User: My target is a bacterial carrier domain-containing protein: MTDKLEIVPERDVKEVLRRYITENFLSRAGLKGLDDTDSLMEKGIIDSTGVLELLGFIEEEFTIRVEDGEVIPDNLDSLQKLTTFIQRKLAHAGQ

The starting nanobody is: QVQLVESGGGLVQPGRSLRLSCAASGYSLSGSGMAWYRQAPGKQRELVASINVIGITNYADSVKGRFTISRDNGKNTVYLQMNSLKPEDTAVYYCNVRYHDYWGQGTQVTVSS

Predicted starting complex, target first:
């Protein structure tokens, strides 16, 4: 740990994720838009390999650790769920 | 439309300092990590420094201790402070939005006697 923790507003976390998912997954899936509550798996936006890519991205860019037990649809399967999950992890990292 | 514009390059003597700037428009810097890359003639582009979304920095070994990446979200600008410049630092320097294909056009840094 090298710097003081900065709290990233929910709005900013969601937009970081939206840009990443749009550029790296929606384009490959041939889709044009992403609603906050869309299921990423059911809509074919992210498959199981894509989940691993996404986890690497969020761990690196937010400097958080995602535990094996946290790799579940309730945390990861939509833009809104991801946003909420990351905000919780960031809040704990600041403690 | 995302646009990145680098500035601050130039010709300097060894041991001197330069500060590069990368101003972003159409894109909020607080929303992604940023990186500086450089490419010398005849070489592949290499990562020099990066700063992630929450401010954690990383550096190439060849510049560690001499270069500092920083970000001013209020000015939507990322910087590279380059101290103790060496001829080996001669290159075109590019800023990049991490995990995205957004690049500036580059700014030339030449370190020569």

How does it sit on the target?

Reply: All structures and binding outcomes here are computed, not measured. Numbering runs sequentially along each chain, without an antibody scheme.

All three binder loops meet a mostly helical surface. In CDR1, Y27 and the S28 backbone contact target R19, while the G33 backbone hydrogen-bonds to target E61. In CDR2, N52, V53, I54 and I56 cover target V8, V16 and E60 through T63. In CDR3, R98 forms salt bridges with target E60 and E61, Y99 lies against those glutamates and target Y20 and F57, and H100 and Y102 reach target E23.

User: Binder V53 touches target V16 and E61, sharing a backbone hydrogen bond with the latter. Is V53N good or bad news?

Reply: Bad news: predicted binding suffers. No reliable pose emerges, but polar asparagine probably suits the greasy target V16 less well. The starting design remains the reference, the best so far, on which each round builds.

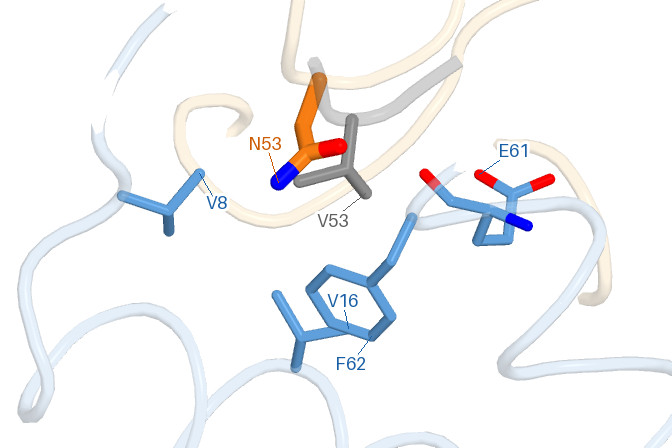
V53N overlaid on the earlier pose, with the old side chain gray, the new one orange and target V8, V16, E61 and F62 blue. Dashes in these pictures mark polar contacts in a single prediction; the text follows the consensus of the predictions, so the two can differ.

User: Does V53I, at that same spot against target V16 and E61, make a better binder than the reference?

Reply: No, it is predicted to be poorer, and its placement is uncertain. Isoleucine is hydrophobic too but one carbon larger, so fit seems to matter here alongside chemistry.

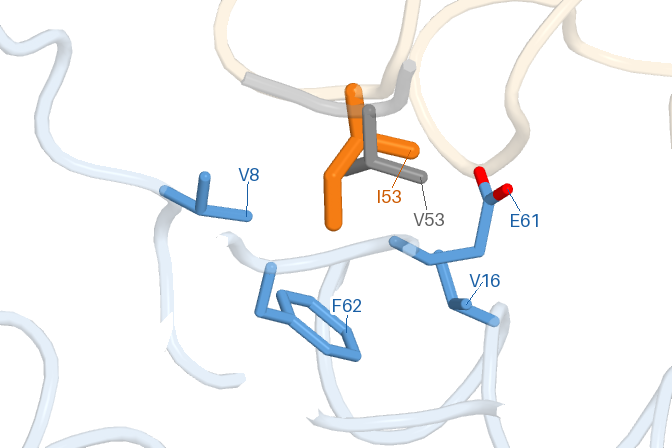
V53I overlaid on the earlier pose, near target V8, V16, E61 and F62.

User: Binder S30 has no stable contact, I54 touches target V8, F62 and T63, and binder I56 touches target T63. S30T+I54D+I56W: keep or toss?

Reply: Toss; modelled binding worsens, with no dependable pose. Putting aspartate against a hydrophobic patch is a plausible cost, though the three replacements cannot be judged separately.

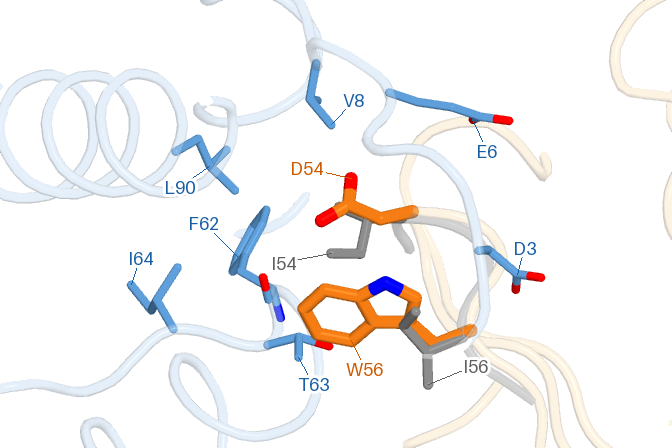
I54D+I56W overlaid on the earlier pose, near target V8, F62 and T63.

User: I'm thinking about G31A+V53R+I54K. Binder G31 grazes target V16 and R19, while the other two cover target V8, V16 and E61 through T63. Worth it?

Reply: Probably not; binding is predicted to fall. The new contacts are unclear. Two long, charged side chains may suit this partly hydrophobic surface poorly despite the nearby glutamates, but no single replacement can be blamed.

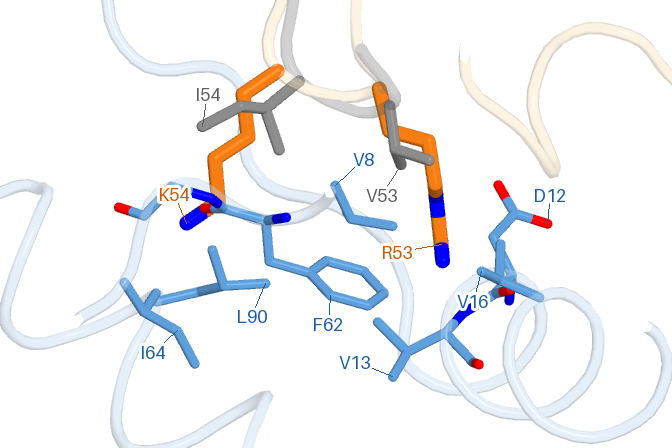
V53R+I54K overlaid on the earlier pose, near target V8, V16, F62 and T63.

User: Binder Y99 rests against target Y20, F57, E60 and E61, and its backbone bonds to target N24. Is Y99R a gain or a loss?

Reply: A predicted loss, without a trustworthy pose. Arginine could in principle pair with the glutamates, but it probably substitutes poorly for a ring lying among other rings.

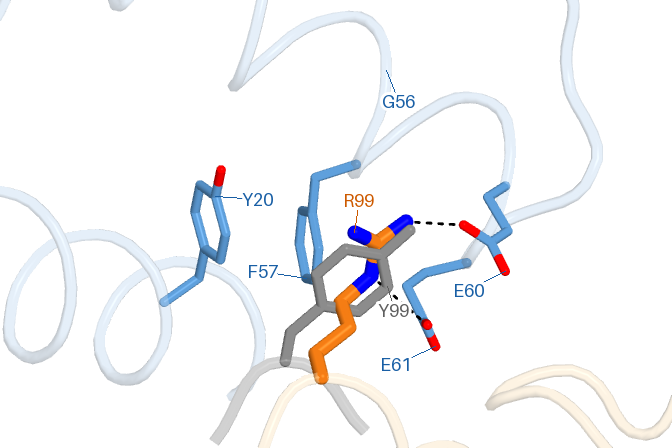
Y99R with target Y20, F57, E60 and E61.

User: Binder I54 lies on target V8, F62 and T63. Indicate whether I54Y raises, lowers or preserves binding.

Reply: It lowers predicted binding and leaves the pose in doubt. Tyrosine may be too bulky, or too polar at its tip, for this patch.

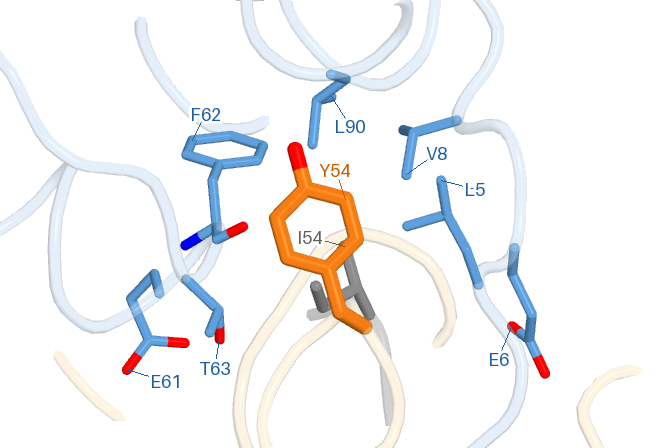
I54Y overlaid on the earlier pose, near target V8, F62 and T63.

User: Binder S30 makes no lasting contact with the target. Is S30V good or bad news?

Reply: Good news: predicted binding rises sharply, and this becomes the reference. Binder V30 only brushes target D12, so the contacts do not explain so large a gain. Valine might favor a useful CDR1 shape, but that is conjecture.

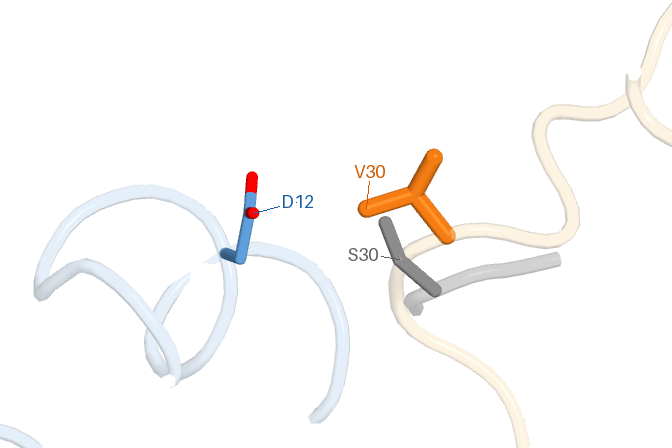
S30V with target D12.

User: Binder G31 now just grazes target V16. Is the G31Y version a better binder than the reference?

Reply: Yes, it is predicted to be better, and is carried forward with S30V. Binder Y31 spreads across target D12, E15, V16 and R19. The ring probably covers helix surface that glycine leaves bare, outweighing the loss of the hydrogen bond from binder S28's backbone to target R19.

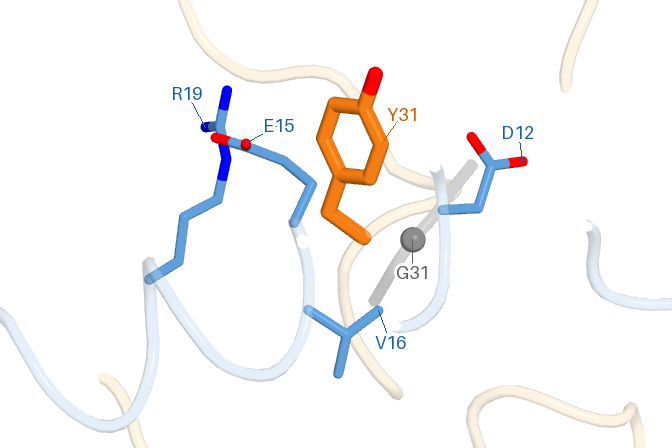
G31Y with target D12, E15, V16 and R19.

User: Binder Y99 still meets target Y20, N24, F57, E60 and E61. Y99V: keep or toss?

Reply: Toss; computed binding worsens greatly, and no convincing pose remains. Valine is probably too short to fill the ring's place against target Y20 and F57.

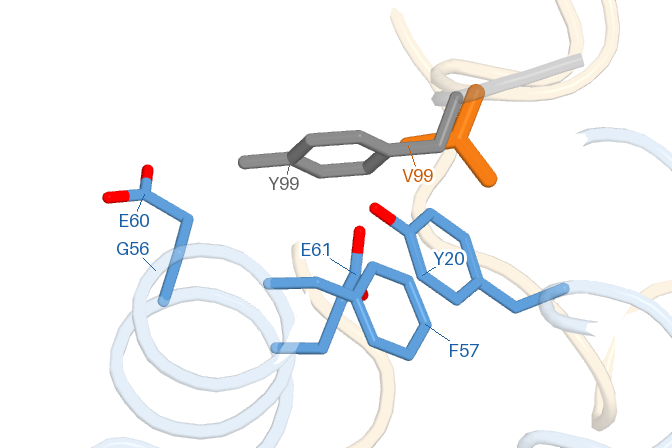
Y99V with target Y20, F57, E60 and E61.

User: I'm thinking about Y99F+H100S+Y102F. Binder Y99 occupies that same site, binder H100 and Y102 both touch and hydrogen-bond to target E23, and the histidine also touches target R19. Worth it?

Reply: Probably, yes. A gain is predicted, and all three replacements join the reference. Binder F99 retains the tyrosine's contacts, suggesting that the hydroxyl is dispensable. Binder S100 and F102 only skim target E23, but binder Y27 now rests against it and hydrogen-bonds to it, and binder S28 regains its backbone bond to target R19. The CDR3 changes may let CDR1 settle better, though the credit belongs to the set.

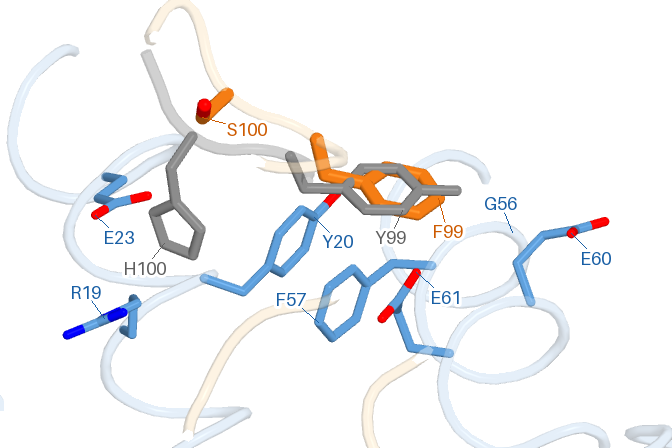
Y99F+H100S with target R19, Y20, E23, F57, E60 and E61.

User: Binder Y31 covers target E15, V16 and R19, binder G33's backbone bonds to target E61, and binder F102 skims target E23. Is Y31V+G33K+F102T a gain or a loss?

Reply: A large predicted loss, with no reliable placement. Shrinking the ring at binder position 31 could remove packing, and lysine could crowd the glycine's space, but this round cannot separate those effects.

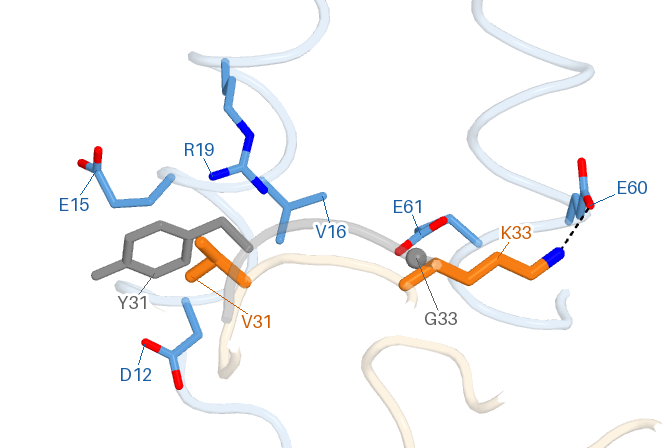
Y31V+G33K with target E15, V16, R19 and E61.

User: Given that backbone bond from binder G33 to target E61, does G33T alone raise, lower or preserve binding?

Reply: It lowers predicted binding greatly. Threonine keeps the backbone bond and adds a side-chain bond to target E61, while binder S100 gains one to target E23. However, target E61 loses its bond to binder V53's backbone, its salt bridge with binder R98 and its packing with binder F99. The added side chain seems to disrupt a network worth more than the new bonds.

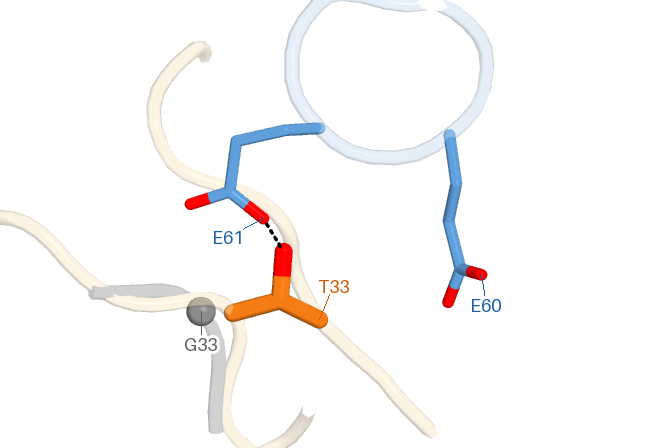
G33T with target E60 and E61.

User: Binder F99 sits against target Y20, F57, E60 and E61, with a backbone bond to target N24. Is F99I good or bad news?

Reply: Bad news: modelled binding suffers badly. Isoleucine touches target R19, Y20 and F57, but no longer N24, E60 or E61. Binder Y27 also lets go of target E23, and binder S28 loses its bond to target R19, although binder I56 gains contact with target T63. Hydrophobicity alone appears insufficient; a flat ring probably helps seat the whole interface.

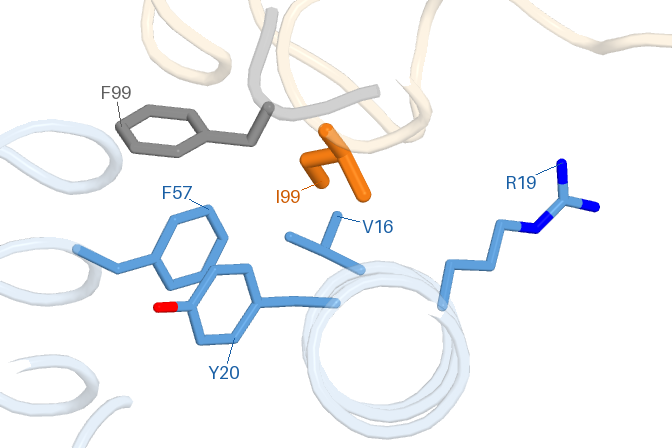
F99I with the old binder overlaid on the new pose, near target V16, R19, Y20 and F57.

User: Binder Y27 contacts target R19 and E23, and binder S32 hydrogen-bonds to target R19. Binder N52 bonds to target T63 and the backbone of target E60 and E61. Does Y27W+S32Q+N52K beat the reference?

Reply: No, it is predicted to be far poorer, and its pose is unresolved. Each replacement enlarges a hydrogen-bonding residue, which may spoil close polar contacts. Their individual shares are unknown.

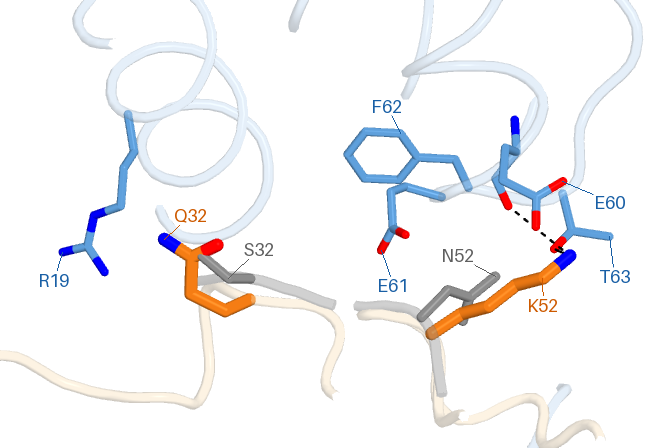
S32Q+N52K with target R19, E60, E61 and T63.

User: Binder T57 has no consistent contact with the target. T57V: keep or toss?

Reply: Either; expected binding is about the same. Valine makes no consistent contact either, which likely explains the indifference. The reference keeps its threonine.

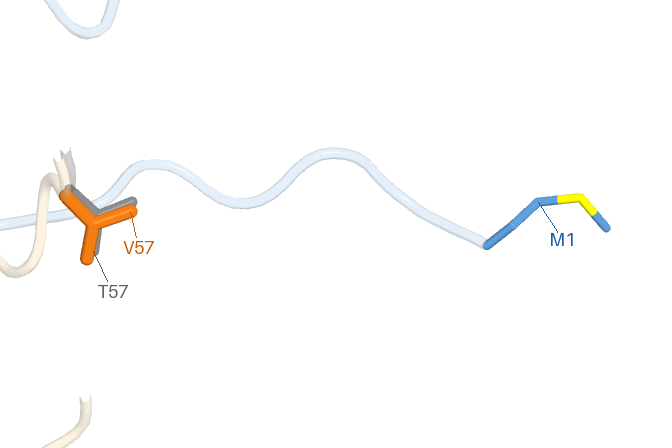
T57V with target M1.

User: I'm thinking about Y31Q, replacing the binder ring that lies over target E15, V16 and R19. Worth it?

Reply: Probably not; binding is predicted to fall steeply. Glutamine hydrogen-bonds to target R19, and binder I56 picks up target T63, but the ring's packing disappears. Broad coverage of this helix seems more valuable than the added polar bond.

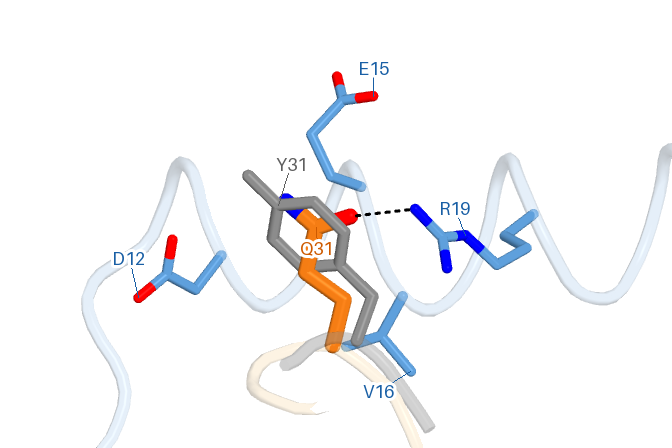
Y31Q with target D12, E15, V16 and R19.

User: Which design is best overall?

Reply: The one carrying S30V+G31Y+Y99F+H100S+Y102F, which has a confidently modelled interface and far better predicted binding than the start: QVQLVESGGGLVQPGRSLRLSCAASGYSLVYSGMAWYRQAPGKQRELVASINVIGITNYADSVKGRFTISRDNGKNTVYLQMNSLKPEDTAVYYCNVRFSDFWGQGTQVTVSS

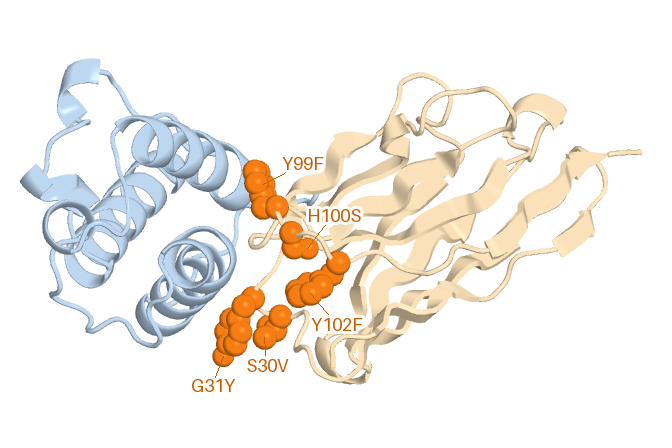
The whole final complex, with the target pale blue, the binder pale orange and side chains that differ from the start as orange spheres.

User: What does this target want from a binder?

Reply: The predictions favor two aromatic anchors. Tyrosine at binder position 31 covers target E15, V16 and R19, outperforming glycine and glutamine. Phenylalanine or tyrosine at binder position 99 meets target Y20 and F57, where arginine, valine and isoleucine all fare worse.

They also favor an undisturbed network around target E60 and E61, with glycine at binder position 33, hydrogen-bonding asparagine at 52 and positively charged arginine at 98, though only the glycine is probed alone. Beside it, the compact hydrophobic binder residues V53 and I54 suit target V8, V16 and F62. Binder Y27, S28 and S32 supply hydrogen bonds around target R19 and E23, and valine at binder position 30 is strongly favored for reasons the contacts leave open.

On these predictions, avoid extra bulk, polarity or charge at binder positions 53 and 54, crowding at 33, and loss of either anchoring ring. A new hydrogen bond looks like a poor trade when it costs existing packing.